A nanobody against Rhodothermus HypA

A phenylalanine on a strand, with glutamates close by on either side, marked this site on the hydrogenase maturation factor HypA from Rhodothermus. Nobody measured binding here: every structure and every effect came from a predictive model.

The target sequence: MHELSIARELVRLIEAEARRAGARRVRSARVVLGARSHVSAEILQFYVTHLLDPEGPAAGLVLTCERQPMRFRCGPCRIDYEPSETDWRCPRCGRIGELLETGDEVFLESLEIECAPQPNT

The starting nanobody: EVQLVESGGGLVQAGGSLRLSCAASGRTVSRYAMGWFRQAPGKERTFVARIWGRDGSTYYADSVKGRFTISRDNAKNTVYLQMNSLKPEDTAIYYCAAERLNVFSDEYAYWGQGTQVTVSS

Co-folded model of the target and the binder:
Amino acid sequence: MHELSIARELVRLIEAEARRAGARRVRSARVVLGARSHVSAEILQFYVTHLLDPEGPAAGLVLTCERQPMRFRCGPCRIDYEPSETDWRCPRCGRIGELLETGDEVFLESLEIECAPQPNT
Amino acid sequence: EVQLVESGGGLVQAGGSLRLSCAASGRTVSRYAMGWFRQAPGKERTFVARIWGRDGSTYYADSVKGRFTISRDNAKNTVYLQMNSLKPEDTAIYYCAAERLNVFSDEYAYWGQGTQVTVSS
Repeated sequence: MHELSIARELVRLIEAEARRAGARRVRSARVVLGARSHVSAEILQFYVTHLLDPEGPAAGLVLTCERQPMRFRCGPCRIDYEPSETDWRCPRCGRIGELLETGDEVFLESLEIECAPQPNT
Repeated sequence: EVQLVESGGGLVQAGGSLRLSCAASGRTVSRYAMGWFRQAPGKERTFVARIWGRDGSTYYADSVKGRFTISRDNAKNTVYLQMNSLKPEDTAIYYCAAERLNVFSDEYAYWGQGTQVTVSS
């Protein structure tokens, strides 16, 4: 039930942010899935769609998932790289770089919100 | 660790304008959900505006829609709040926040020290 627990928390975050902003509609959400989280985007999308309040502003939103691998930066070589699970060394110089992304997080990266009462262009 | 410093507050007459700045340091905040919040005397801190890092999506509390504009300059690691048509009700300490809306933790929120905005009649 890994994806179900994640989906419940993600729905909580989306609905809380929608309430904070006074949203009439949430059209889309972008979620970052760390590659090391081992979360299926398809299963997550299924659960989120079915857990959202069908009477709420986020009913029917389009959920987009972006995978985020582990990332390092090698300062001397001025490159960013994705290490293997067993070898974190820079492919150019063999030094261990600076960690940029752990690849194990799941987080809400953006929402597209409509605020119905105010006319916009 | 992220450090946030607000500036640009002050005293202004009703109908006037101010521009707040929030300079981030310690790491880039390009993937954080940046926001402005405010706290009037004796009240709880409330949401003002949000800007998402990757796609630049924005939304506002109903009380400031059409008057306030949030923006960001990723090259300067800085977020702005342009406040127009100011009202005495806008009087508050304004706080910048950087949030990572992470499923596995309740919040990772970094807050600035606040900048006072006072709107006189």

Numbering ran sequentially along each chain, not by an antibody scheme. The phenylalanine was target F107, and binder R100 in CDR3 lay against it while forming salt bridges with target E101 and E105. Binder L101 and V103 made main-chain hydrogen bonds with target L108 and V106. In CDR2, W52 covered target L108 through L111, and R50 paired with target E17 on the neighbouring helix.

The first mutant, N102S in CDR3, was predicted to bind better than the start and became the baseline. The asparagine had hydrogen-bonded to target E105, whereas serine only grazed that area. Binder L101 gained contact with target L13 and binder F104 with target E105, although binder R54 lost its salt bridge to target E109. The smaller side chain may have let the loop settle more comfortably.

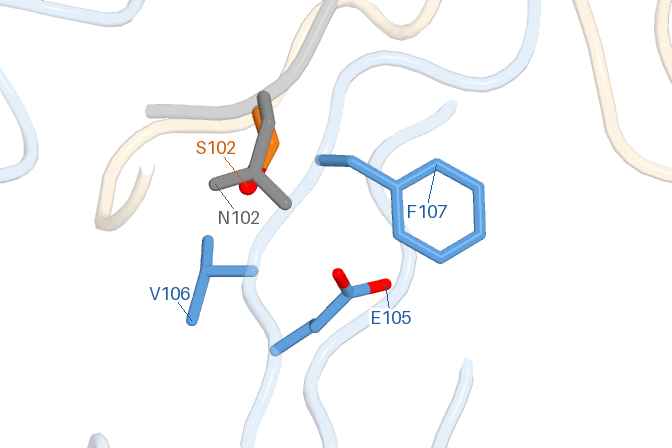
N102S is shown with the old side chain in gray, the new one in orange, and target E105, V106 and F107 in blue. Each close-up shows one of several predicted models, with close polar atoms joined by dashes; some don't hold up in repeat predictions, and the text doesn't count them.

D55E and S57I in CDR2, together with F104Y in CDR3, outperformed the baseline in silico and were all kept. E55 reached target E112, where the aspartate had lacked a steady partner. I57 traded a hydrogen bond to the target L111 backbone for nonpolar contact with I113. Y104 stayed on target E105 and V106 but left H2 and I6. The whole nanobody also shifted: its R31 moved from target E101 to E66, Q68 and E109, and its framework F37 and F47 came off target R20. No single swap could be given the credit.

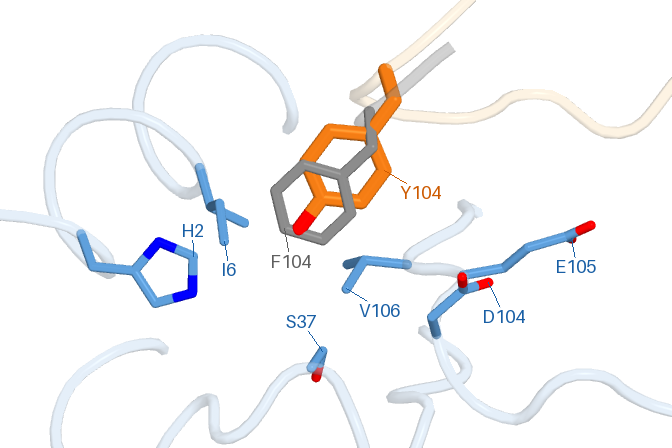
F104Y is shown among target H2, I6, E105 and V106.

With R31K in CDR1, predicted binding was reduced. Lysine preserved the salt bridges to target E66 and E109 but lost the hydrogen bond to Q68. Arginine's broad guanidinium group can donate hydrogen bonds in several directions, which probably suited this polar cluster better than a lone amine.

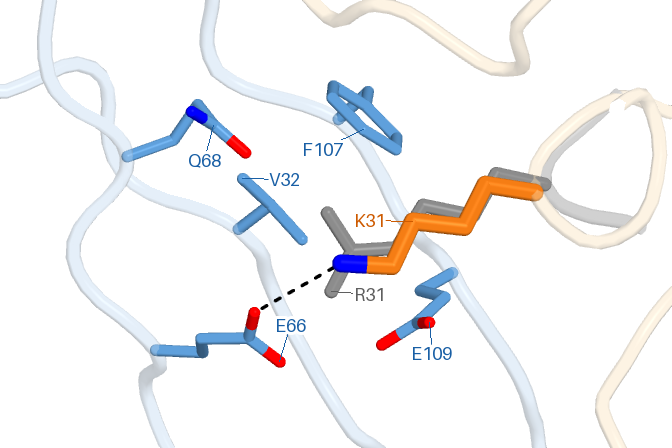
R31K is shown with target E66, Q68 and E109.

A mutant combining E55Q, L101R and Y104S came out far behind in the prediction. Q55 hydrogen-bonded to the target I113 backbone, R101 formed a salt bridge with target E17 where leucine had simply rested against it, and S104 hydrogen-bonded to the target V106 backbone. These polar contacts looked reasonable and did not explain the large drop. Losing the leucine or the aromatic ring may have cost more than they returned, but the swaps were not separated.

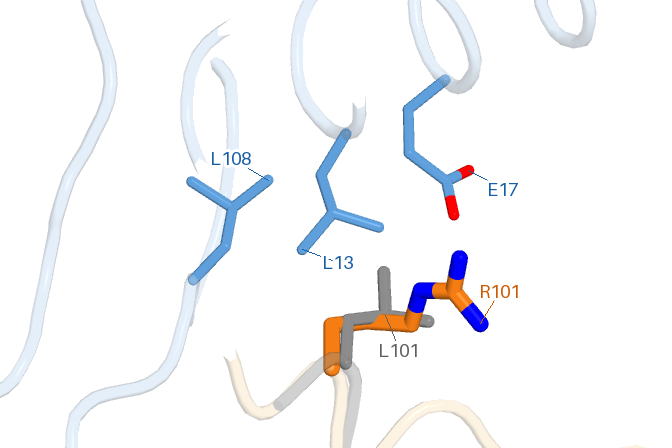
L101R is shown beside target L13, E17 and L108.

E99K in CDR3 was expected to enhance affinity, and it joined the baseline. The glutamate had paired with target R20 in the starting design, but by now it had no lasting target contact, and neither did the lysine. Direct contacts therefore offered no explanation. One possibility was that a more positive loop suited this acidic surface at longer range.

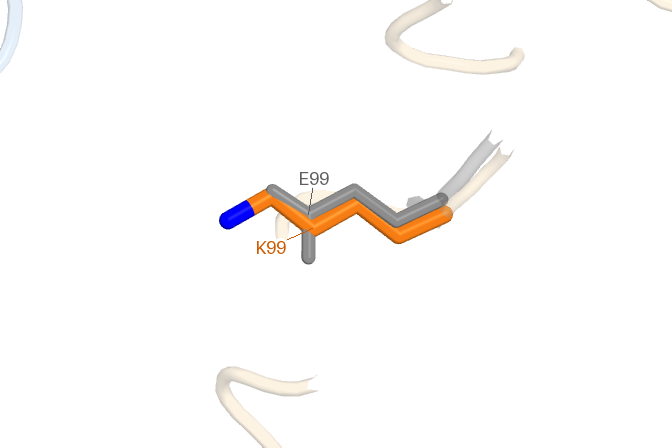
E99K is shown with no target residue near enough to draw.

R50K in CDR2 left predicted binding essentially unchanged, so the arginine stayed. Either residue formed a salt bridge with target E17 while sitting near the like charge of target R20. A positive charge seemed sufficient here, and added packing by binder I57 and L101 brought no net benefit.

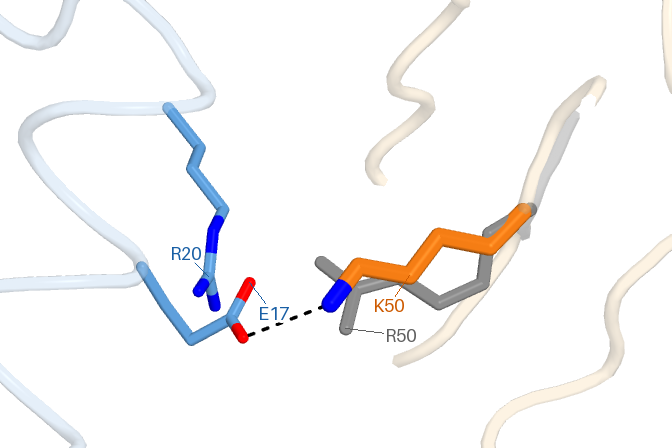
R50K is shown with target E17 and R20.

The L101G mutant was predicted to bind far worse. Leucine had leaned on target E17 and made a main-chain hydrogen bond to L108; glycine did neither and only brushed target E105 through F107. Binder Y104 also lost its hold on target E105 and V106. Glycine can make the same backbone bond in principle, so the side chain had probably helped keep the loop in register.

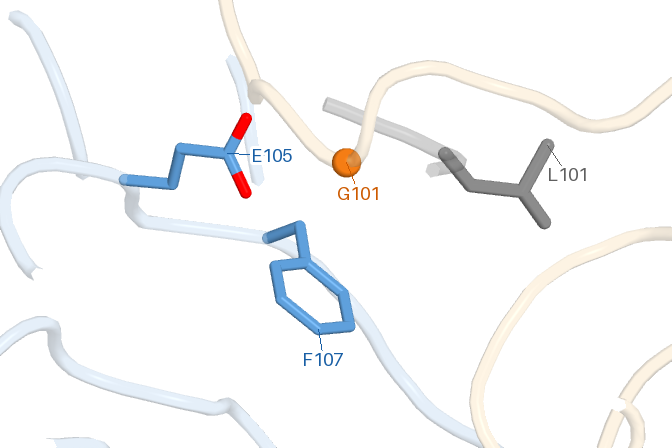
L101G is shown near target E105 and F107, with the old binder superimposed on the new pose.

D106S in CDR3 came out level with the baseline in the prediction and was not adopted. Neither aspartate nor serine engaged the target consistently, which fitted a position at the margin of the interface.

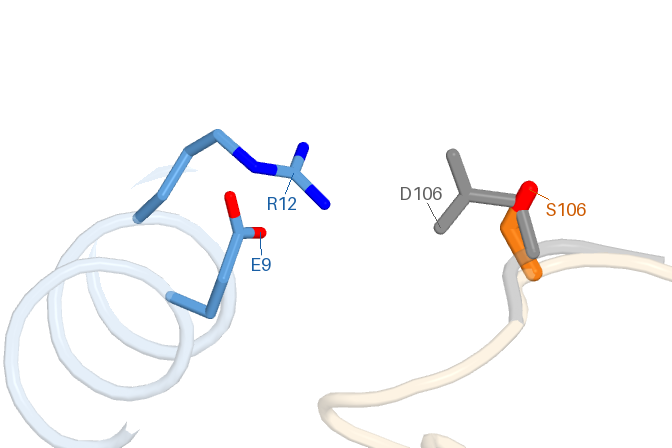
D106S is shown with target E9 and R12.

Y59Q in CDR2 was expected to leave affinity about where it was. Glutamine lay against target R20 just as tyrosine had, suggesting that this contact did not require an aromatic ring. The baseline kept its tyrosine.

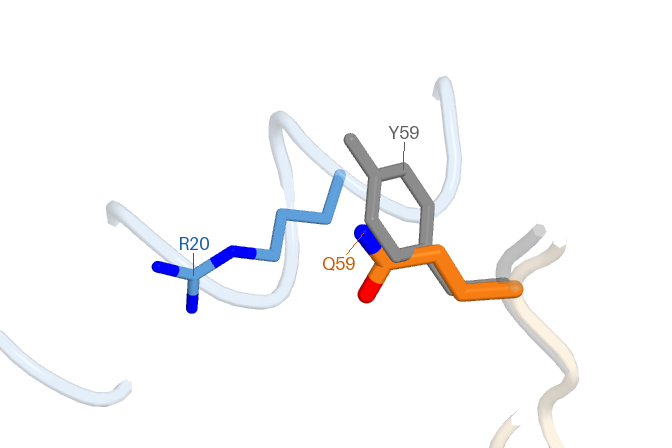
Y59Q is shown next to target R20.

R100E in CDR3 underperformed by a wide margin in silico. Glutamate still touched target F107, but the salt bridges to target E101 and E105 were gone, and a negative charge now faced E105. Binder R31 also abandoned target E66 for E101. Turning attraction into repulsion in this acidic patch was the likely cause.

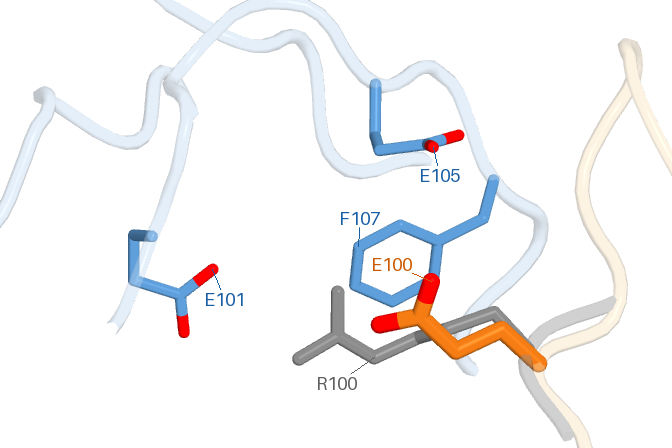
R100E is shown with target E101, E105 and F107.

At the same position, R100K was predicted to bind about as well as the baseline, which retained arginine. Lysine maintained the salt bridges to target E101 and E105 and the contact with F107. Set beside the glutamate result, this suggested that a positive charge on a long aliphatic stalk mattered more than the guanidinium group itself.

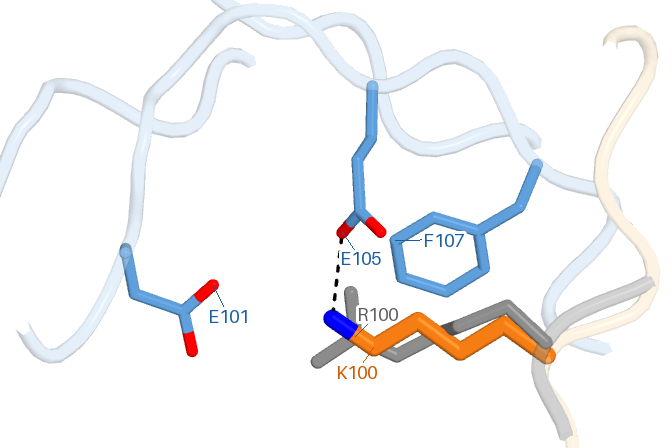
R100K is shown beside target E101, E105 and F107.

V103R in CDR3 was expected to reduce affinity. Valine had nestled among target I6, E9, L10 and V106, between helix and strand, with its backbone hydrogen-bonded to V106. Arginine gave all that up and merely skimmed target E9 and L13, while binder Y104 slipped off target E105 and V106. The largely nonpolar recess apparently could not accommodate a long, charged side chain.

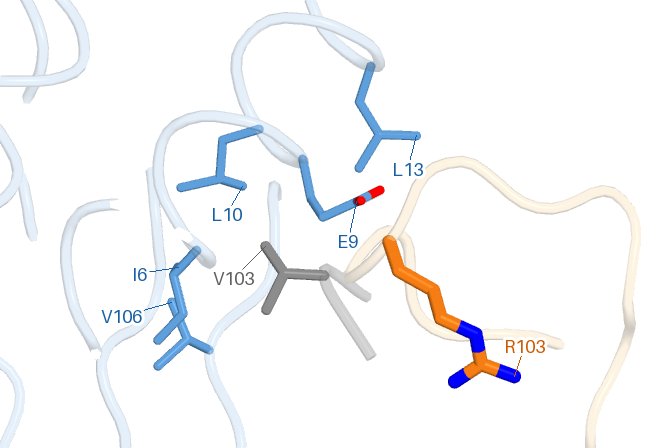
V103R is shown among target I6, E9, L10, L13 and V106.

Together, G26R, I57Y and S102K, one swap in each CDR, came out behind in the prediction. R26 took up contact with target L100 and its backbone, but binder R27 lost those same interactions. Y57 stayed on target I113 and added a hydrogen bond to its backbone, and K102 formed a salt bridge with target E105. Meanwhile binder R31 packed less against target E109. Some gains were thus only exchanges, and the contacts did not single out a responsible swap.

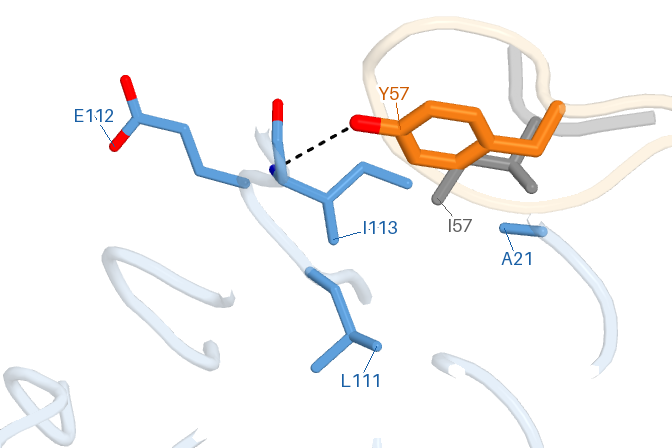
I57Y is shown with target A21, L111, E112 and I113.

Predicted binding was unchanged by D106N, and it was not kept. Asparagine came just within reach of target L13, which the aspartate had not. New contacts from binder R27 to target E101 and binder R54 to target E66 made no evident difference.

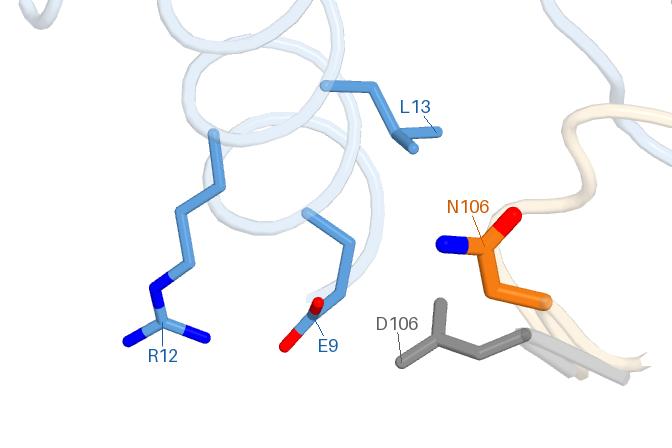
D106N is shown near target E9, R12 and L13.

The mutant carrying Y59F, R100W and V103I was predicted to bind much worse. F59 still rested on target R20, and I103 reproduced the valine's contacts. Tryptophan lay against target E105 and F107 but could not replace the arginine's salt bridges, and binder R27 let go of target L100. Given the other swaps at position 100, the missing charge was the leading suspect, though this mutant did not isolate it.

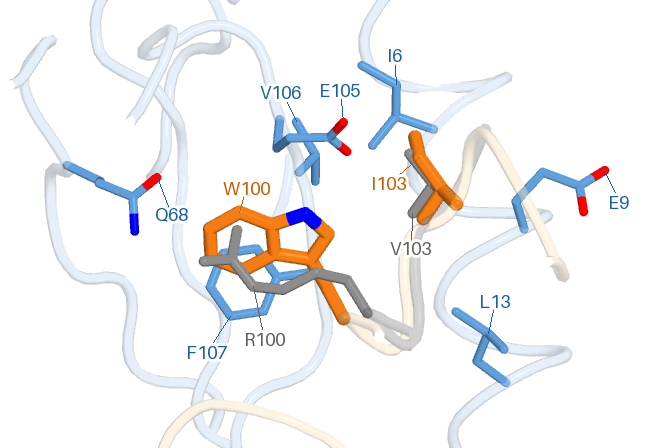
V103I and R100W are shown with target I6, E9, E105, V106 and F107.

D106Q performed on a par with the baseline in silico, so the aspartate remained. The longer glutamine made real contact with target L13, yet like serine and asparagine it brought no advantage. This binder position seemed indifferent among the polar residues tried.

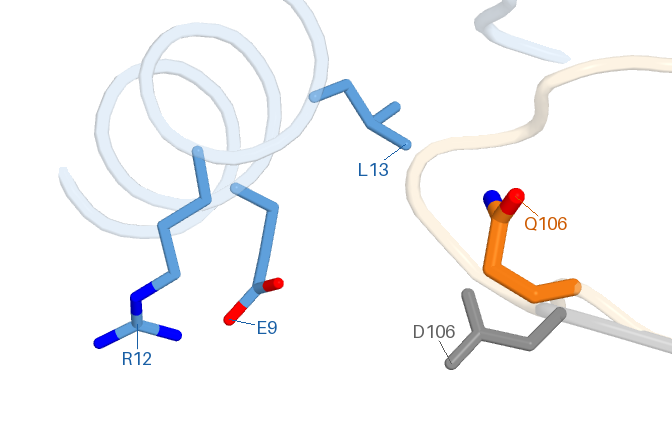
D106Q is shown alongside target E9, R12 and L13.

Y104F, a return to the starting residue, made no appreciable difference to predicted binding, and tyrosine stayed. Phenylalanine held on to target V106 and touched I6 in place of E105. The hydroxyl therefore looked dispensable, hinting that the earlier gain from D55E, S57I and F104Y owed more to the CDR2 swaps.

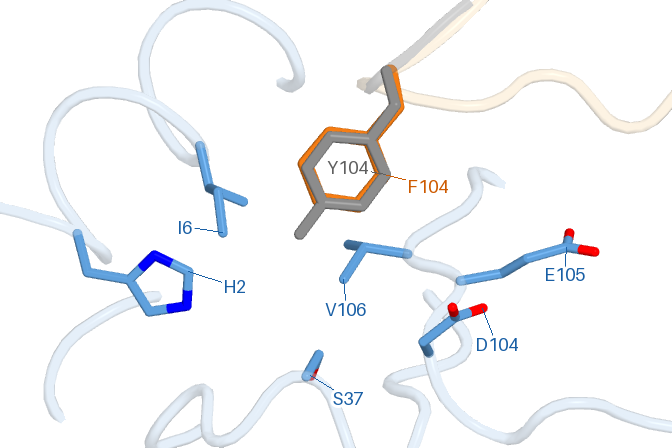
Y104F is shown among target H2, I6, E105 and V106.

S102D underperformed the baseline in silico. Serine had made only glancing contact with target L13, V106 and F107, whereas aspartate placed a negative charge near target E105, and binder Y104 lost contact with that glutamate. Repulsion was the simplest reading.

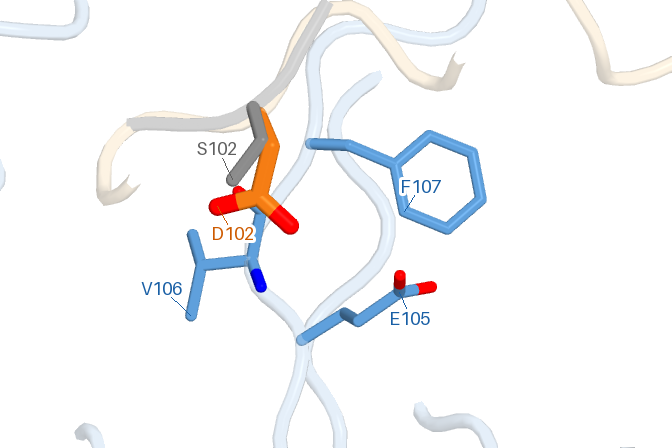
S102D is shown with target E105, V106 and F107.

The best design overall was the baseline reached with E99K, which also carried D55E, S57I, N102S and F104Y. It was predicted to bind far better than the start, and its interface was modelled with confidence.

Its sequence: EVQLVESGGGLVQAGGSLRLSCAASGRTVSRYAMGWFRQAPGKERTFVARIWGREGITYYADSVKGRFTISRDNAKNTVYLQMNSLKPEDTAIYYCAAKRLSVYSDEYAYWGQGTQVTVSS

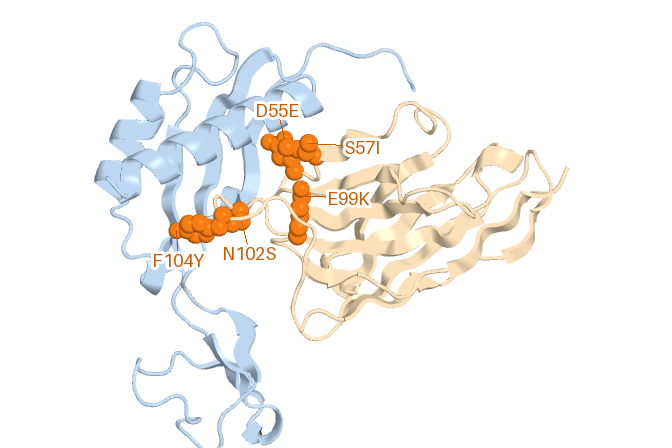
The whole final complex is shown with the target in pale blue, the binder in pale orange, and side chains that differ from the start as orange spheres.

The predictions favored a binder whose CDR3 paired its backbone with the target strand at V106 and L108, supported by leucine at binder position 101, a compact nonpolar residue such as valine at 103, and probably an aromatic ring at 104. They also favored positive charge facing the target's glutamates: arginine or lysine at binder positions 50 and 100, arginine in preference to lysine at 31, and lysine over glutamate at 99. Serine fared best of the residues tried at 102. In CDR2, the best design laid W52, which was never varied, along the target strand and I57 on target I113, while binder positions 59 and 106 tolerated the single swaps tried. The things to avoid, by these predictions, were an acid at binder position 100 or 102, glycine at 101, and a long, charged side chain at 103.